# Minibinder substitutions at the surface of a CENP-V/GFA protein

The target is a CENP-V/GFA domain-containing protein from Paraperlucidibaca.

Target sequence: MTQHHAACRCGQVQIHFSQAPRFQLICHCQDCRAASGQAFLAGAFFAHESQAIIGRTRQESATGGSGKPKHSHFCAACGDFMYVEVCALPGVMAVNGAALQAPFVFTPEAHVWLSQALPEMPISDGLPTYAGPPPFALVKKAL

Starting binder: GSMEEEKEEVLRAIRRMKRRAKKINLTAGHILAMYERKVERARSRRQFRALLEVARKQYRRYVR

Predicted complex (target, then binder):
């Protein structure tokens, strides 16, 4: 049964998730900002096995901040950033919150990679902040 | 009441929330901008009405 749904702006890529996200983060890393075209990525991390993808994506690969690969996926037709697979976090996919459809409410648990944040991005929401990657205590929710 | 008129009313409501949130919490402002863009792309009343509901929930988390 679908609990959550993501779609690109043209509608050709649809991703259905049978589970709630394992955790949610605000990622300030440069790659996430570039891929999303936003001040940060509102990332919801879903178990990879909970997804069903309809439509064609294209992949771009890079080396992440951890030194391990990451694979960003975009709609092959409209170019919208859909999700990224970070090899440092196997078993989950980080879904672009901009692609998640109502009634999903984005509820982040932390800010990560603040060392790469836009210069004028003060954090006043009371969430934990990290200069680099998420701490193990949060990452273990992916397991 | 056309669909375009209702959609513009929804956009105005989200833009007001976004402006207010930015004064208190810049992160909340950017998150609400995300919902504004989603409404701009919405193709049905069901879609932009549902997005307005979500945007209101997001706003209450940050501005209360």
């Amino acid at each position: 049964m679908t609990q959550h749904h993501a779609a690109c702006r043209c509608g050709q890529v649809q991703i259905h998730f049978s589970q709630a996200p394992r955790f949610q983060l605000i990622c300030h890393c440069q790659d996430c900002r570039a891929a999303s075209g936003q001040a940060f990525l509102a990332g919801a991390f879903f178990a990879h096995e909970s997804q069903a993808i309809i439509g064609r994506t294209r992949q771009e690969s890079a080396t992440g901040g951890s030194g391990k690969p990451k694979h960003s996926h975009f709609c092959a037709a409209c170019g919208d950033f859909m999700y990224v697979e970070v090899c440092a976090l196997p078993g989950v996919m980080a879904v672009n919150g901009a692609a998640l459809q109502a009634p999903f409410v984005f509820t982040p648990e932390a800010h990560v990679w603040l060392s790469q944040a836009l210069p004028e991005m003060p954090i006043s929401d009371g969430l934990p902040t990290y200069a680099g990657p998420p701490p193990f205590a949060l990452v273990k929710k992916a397991l | 009441g056309s669909m375009e008129e209702e959609k513009e009313e929804v956009l105005r409501a989200i833009r007001r929330m976004k402006r207010r949130a930015k004064k208190i919490n810049l992160t909340a402002g950017h998150i609400l901008a995300m919902y504004e863009r989603k409404v701009e792309r919405a193709r049905s009343r069901r879609q932009f009405r549902a997005l307005l509901e979500v945007a209101r929930k997001q706003y209450r988390r940050y501005v209360r």

Nothing was measured: all structures and effects on binding are a model's predictions.

## The start of binder helix 2

Variant 1 changes binder Ile24 to Gly and Leu26 to Val. Ile24 hydrogen-bonds through its backbone to target Ser124, and Leu26 rests on target Met121. The pair is computed to be favorable, giving the best design so far. Gly24 keeps the hydrogen bond and Val26 adds target Pro122, while binder Arg41 loses its salt bridge to target Asp80. Neither substitution can be credited alone.

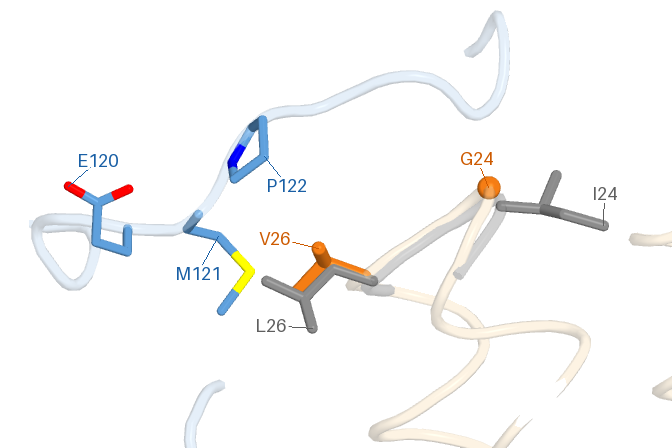
Leu26 to Val and Ile24 to Gly near target Glu120, Met121 and Pro122, with old side chains gray, new ones orange and target residues blue. Only one of the repeated predictions is pictured each time, with dashes for its possible hydrogen bonds; the discussion ignores those that don't recur across predictions.

Variant 2 changes Val26 to Asn, replacing the side chain against target Met121 and Pro122. A much weaker binder is expected, so Val26 stays. Asn only grazes those residues and target Ser124, and binder Tyr35 loses its hydrogen bond to the target Phe106 backbone. A polar amide probably suits this nonpolar patch poorly.

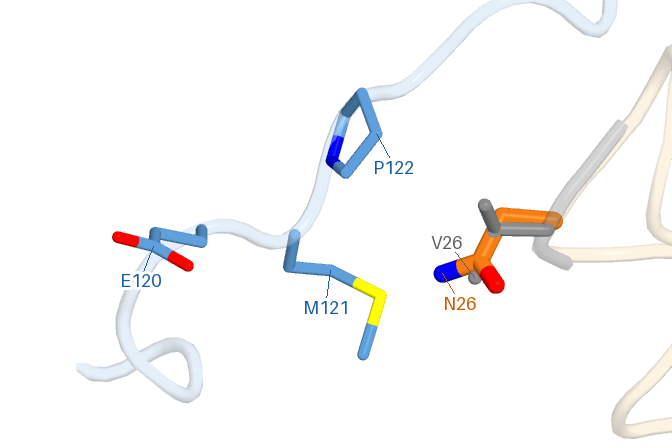
Val26 to Asn beside target Glu120, Met121 and Pro122.

## The middle of helix 2 and helix 3

In variant 3, His30 to Met alters a helix 2 residue lying on target Ala39 and Phe40. It is predicted to be severely damaging and is dropped. Met keeps both partners and reaches target Met121, and binder Lys38 gains a hydrogen bond to the target Ala98 backbone, so the contacts do not explain the result.

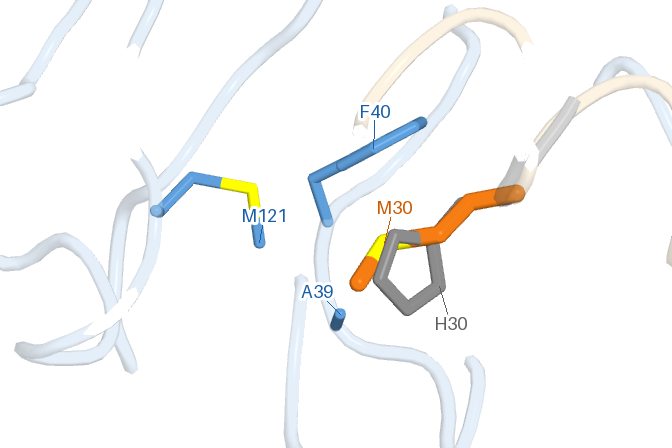
His30 to Met with target Ala39, Phe40 and Met121.

Variant 4 combines Met34 to Ile in helix 2 with Ala50 to Thr and Arg61 to His in helix 3. Met34 covers target Gly97 and Ala98, Ala50 brushes target Ala102, and Arg61 meets target Thr107. The set is computed to be unfavorable and is discarded. Ile34 trades Gly97 for target Phe106, while Thr50 and His61 keep their partners. Binder Tyr35 loses its hydrogen bond and Lys38 rearranges, possibly because branched Ile fits differently between them.

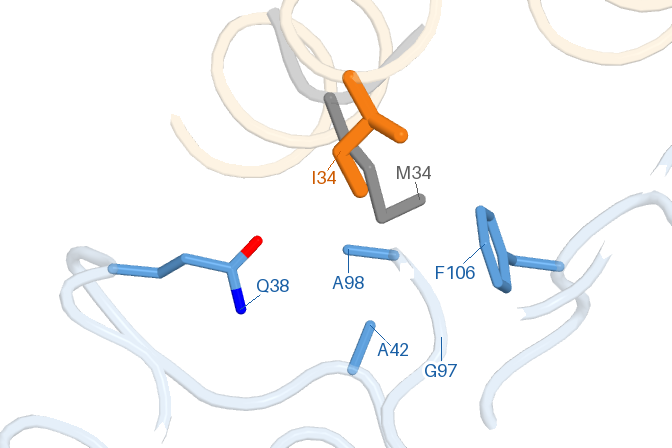
Met34 to Ile among target Gln38, Ala42, Gly97, Ala98 and Phe106.

Variant 5 changes Gln58 to Phe in helix 3, removing a hydrogen bond to the target Phe106 backbone. It is expected to be a stronger binder and becomes the best design so far. Phe58 only lightly touches target Val105 and Phe106, but binder Tyr62 now packs against target Pro108, and binder Thr27 hydrogen-bonds to target Asp125. Binder Lys38 rearranges and Arg61 loosens. The gain may come from how the helix settles along this largely nonpolar loop.

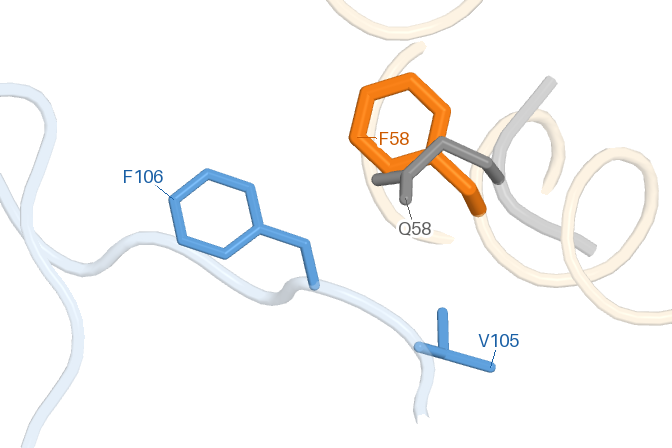
Gln58 to Phe beside target Val105 and Phe106.

Variant 6 tests His30 to Val, where His now contacts target Ala39, Phe40 and Met121. The change is predicted to be tolerated, without gain, and His30 remains. Val keeps Ala39 and Phe40 only. The imidazole thus seems dispensable, and Met may have suffered from its length or flexibility.

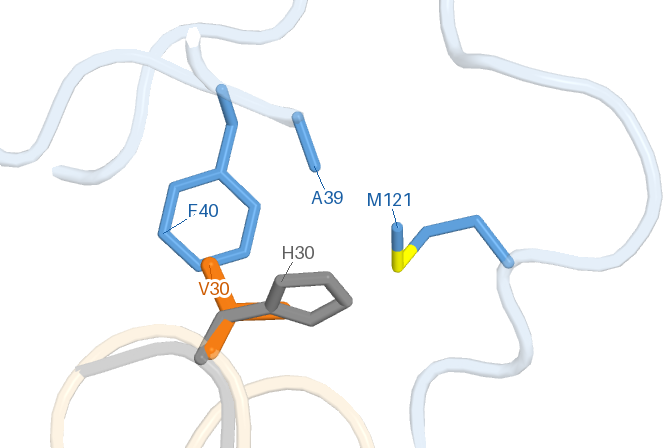
His30 to Val with target Ala39, Phe40 and Met121.

Variant 7 pairs Thr27 to Glu with Met34 to Val. Thr27 sits against target Phe40, His111 and Met121 and hydrogen-bonds to Asp125; Met34 covers target Gly97 and Ala98. The pair is computed to be highly unfavorable and is rejected. No reliable bound arrangement emerges. A carboxylate near target Asp125 could be repelled, and Val34 could be too short, but these effects are not separated.

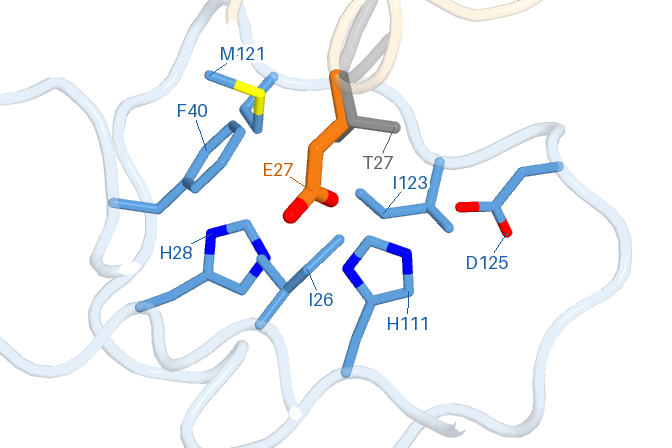
Thr27 to Glu, overlaid on the earlier pose, with target Ile26, His28, Phe40, His111, Met121, Ile123 and Asp125.

Variant 8 makes Met34 to Leu, again over target Gly97 and Ala98, and Arg61 to Leu, at the fringe of target Val105 and Thr107. Predicted binding is essentially unchanged, and neither is kept. Leu34 contacts target Gln38 and Ala98, and Leu61 stays peripheral. Binder Thr27 loses its hydrogen bond, and Tyr62 leaves target Leu127. Leu plausibly preserves enough of Met's nonpolar bulk.

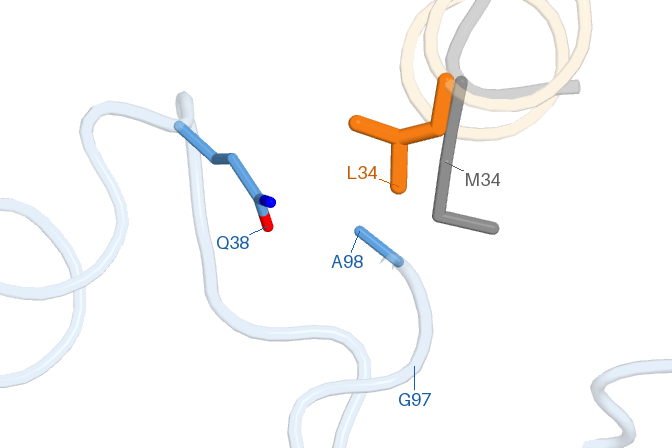
Met34 to Leu near target Gln38, Gly97 and Ala98.

## Contacts with target Pro122 and the loop around Ala102

Variant 9 changes Val26 to Leu, restoring the starting residue where Val now rests on target Pro122. This is computed to be neutral, so Val26 stays. Leu adds target Met121 and binder Asn25 meets target Asp125, while Thr27 loses its hydrogen bond. Either aliphatic residue appears adequate, hinting that Gly24 mattered in variant 1.

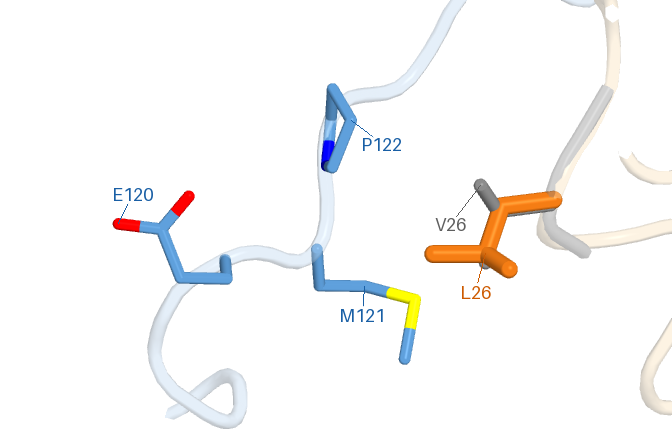
Val26 to Leu beside target Glu120, Met121 and Pro122.

Variant 10 combines Tyr35 to Phe and Val54 to Ile. Tyr35 hydrogen-bonds to the target Phe106 backbone, and Val54, in helix 3, nestles against target Ala102, Pro103, Phe104 and Val105. The expected binder is far weaker, and both substitutions are dropped. The complex cannot be modelled with confidence. Removing the hydroxyl, crowding the target loop with an extra carbon, or both could be responsible.

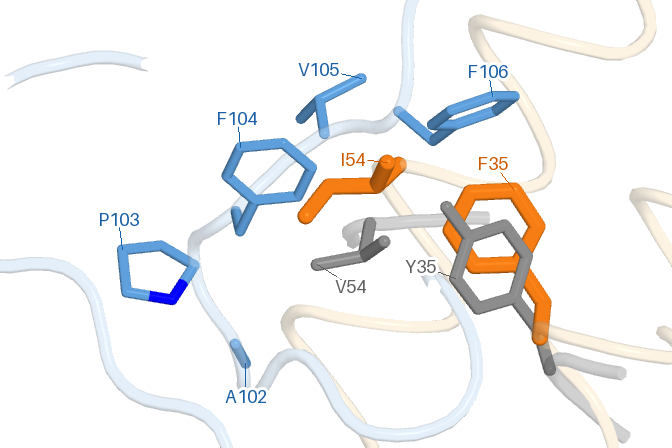
Val54 to Ile and Tyr35 to Phe with target Ala102, Pro103, Phe104, Val105 and Phe106.

Variant 11 introduces Leu51 to Phe and Lys57 to Val in helix 3. Leu51 skims target Ala102, and Lys57 lies on target Val105. The pair is predicted to be tolerated but no better, and is not retained. Phe51 packs against target Gln101 and Ala102, and Val57 keeps Val105. The added packing may be offset as binder Thr27 and Lys38 lose hydrogen bonds and binder Arg41 approaches the like-charged target Arg9.

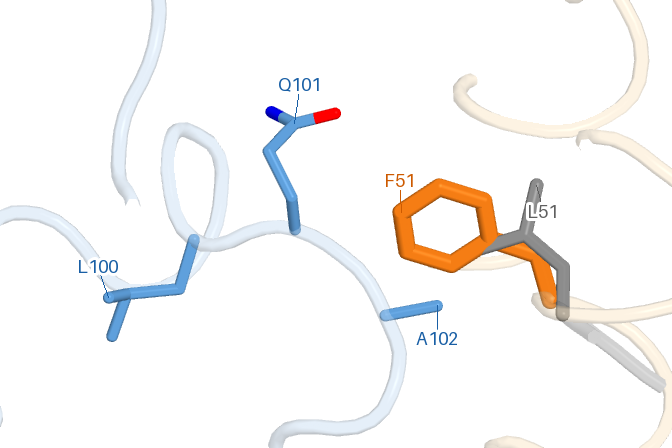
Leu51 to Phe near target Leu100, Gln101 and Ala102.

Variant 12 changes Ala13 to Glu in helix 1, Ala28 to Gly in helix 2, and Ala50 to Asp. The first two have no persistent target partner, and Ala50 grazes target Ala102. The combination is predicted to be advantageous and becomes the best design so far. The new residues are equally peripheral. Binder Phe58 packs more closely on target Phe106, while Thr27 loses its hydrogen bond and Tyr62 leaves target Leu127. The benefit may be indirect, through the binder's shape or charge.

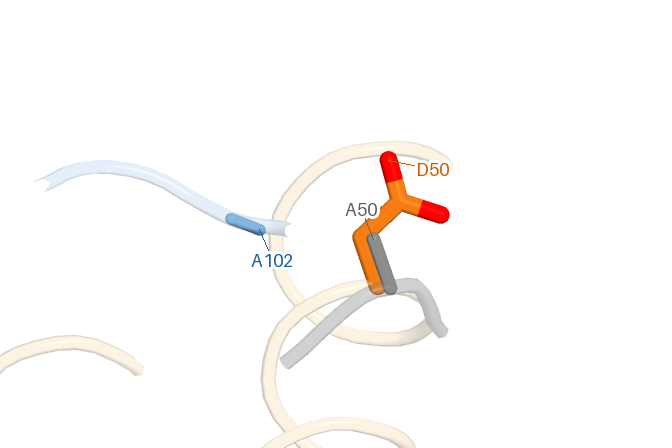
Ala50 to Asp beside target Ala102.

Variant 13 makes Val26 to Leu, over target Pro122, and Asp50 to Ala, at the edge of target Ala102. No real change in binding is expected, and the best design so far stands. Leu26 again adds target Met121, and Ala50 remains marginal. This suggests that Asp50 is not essential to the preceding gain.

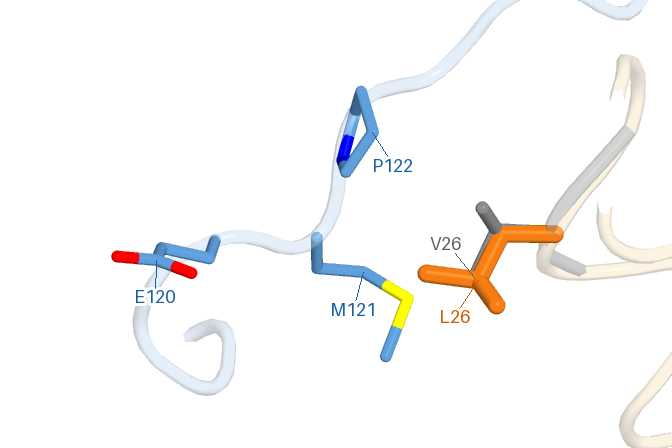
Val26 to Leu with target Glu120, Met121 and Pro122.

## Contacts around target Phe40 and Pro103

Variant 14 combines Val26 to Phe, Thr27 to Tyr and Met34 to Tyr. On the target, Val26 contacts Pro122, Thr27 contacts Phe40 and His111, and Met34 covers Gly97 and Ala98. The set is computed to be unfavorable and is not adopted. The binder shifts: Phe26 grazes target Ala98, Tyr27 meets target Arg9, and Tyr34 contacts target Phe106, Pro108 and Asp125, hydrogen-bonding to the last. Binder His30 and Tyr35 lose contacts. Together, the rings are probably too bulky for the original arrangement.

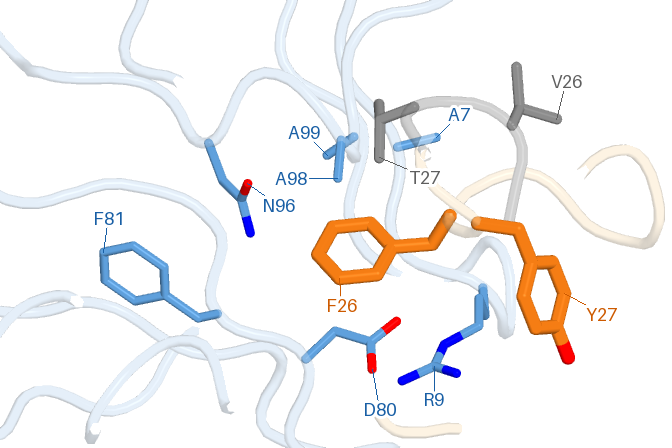
Thr27 to Tyr and Val26 to Phe, with the old binder overlaid on the new pose, near target Ala7, Arg9, Asp80, Phe81, Asn96, Ala98 and Ala99.

Variant 15 pairs Asn25 to Arg with Thr27 to Lys. Asn25, in the loop before helix 2, brushes target Ser124 and Asp125, while Thr27 sits on target Phe40 and His111. The pair is predicted to be very damaging and is discarded. In a shifted pose, Arg25 skims Ser124, and Lys27 contacts target Asp125 and Leu127, making a backbone hydrogen bond with Asp125. Binder Gly24 and Val26 lose their partners, while His30 and Ile31 meet target Ile26. A long, charged side chain may not fit the Thr27 site.

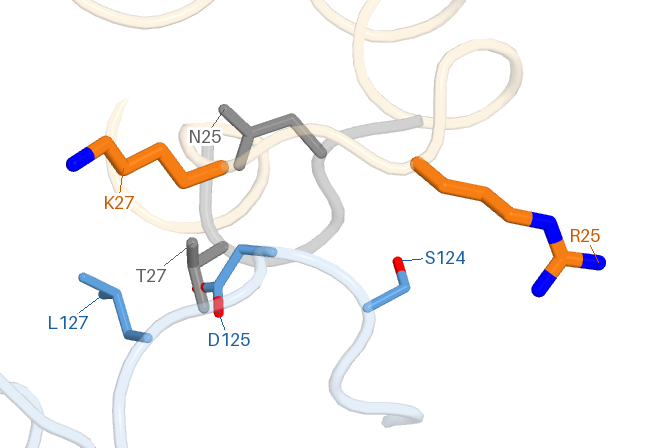
Thr27 to Lys and Asn25 to Arg, with the old binder overlaid on the new pose, near target Ser124, Asp125 and Leu127.

Variant 16 changes Val54 to Asn, where Val lies against target Ala102, Pro103 and Val105. A far weaker binder is expected, so Val54 stays. Asn hydrogen-bonds to the backbones of target Pro103 and Phe104 but leaves Ala102, and binder Lys38 rearranges. The new bonds probably fail to repay the cost of burying an amide in a nonpolar site.

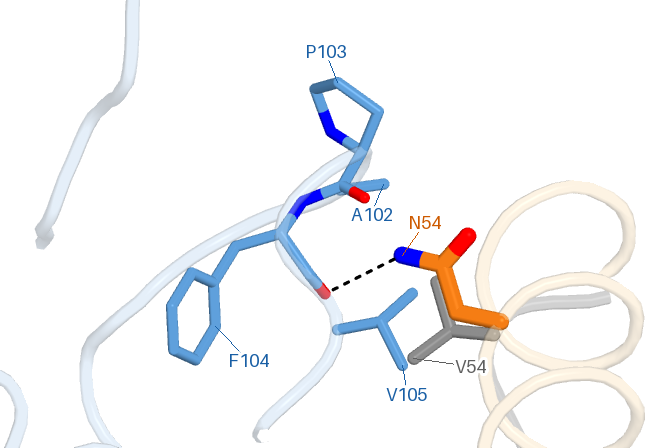
Val54 to Asn with target Ala102, Pro103, Phe104 and Val105.

## What the predictions favor

The best design overall is variant 12, carrying Glu13, Gly24, Val26, Gly28, Asp50 and Phe58. It is expected to be a much stronger binder than the starting design, and its interface is modelled with confidence.

Final binder: GSMEEEKEEVLREIRRMKRRAKKGNVTGGHILAMYERKVERARSRRQFRDLLEVARKFYRRYVR

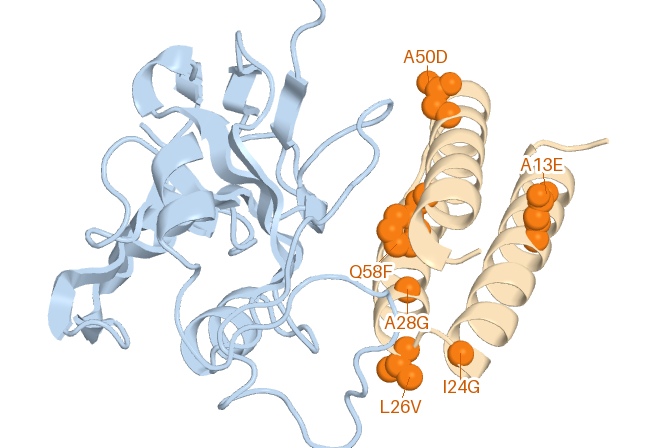
The final complex, with the target pale blue, the binder pale orange and side chains that differ from the start as orange spheres.

The predictions favor modestly sized side chains along binder helix 2: Val or Leu at 26 against target Pro122, Thr27 against target Phe40 and His111, His or Val at 30 over target Ala39 and Phe40, and Met or Leu at 34 over target Ala98. Binder Ile31, never varied, lies against target Phe40 and Phe106. Binder Tyr35 and Lys38 hydrogen-bond to the target backbone, though neither was tested alone.

On helix 3, they favor nonpolar packing along the target loop from Ala102 to Pro108, with Val at 54 and Phe at 58, supported by the unvaried Tyr62. Binder positions 50, 51, 57 and 61 appear more permissive.

They disfavor Asn at 26 or 54 and Met at 30. Large or charged residues at 27, branched Ile or Val at 34, and Phe35 with Ile54 also look best avoided, although that evidence comes only from combined substitutions.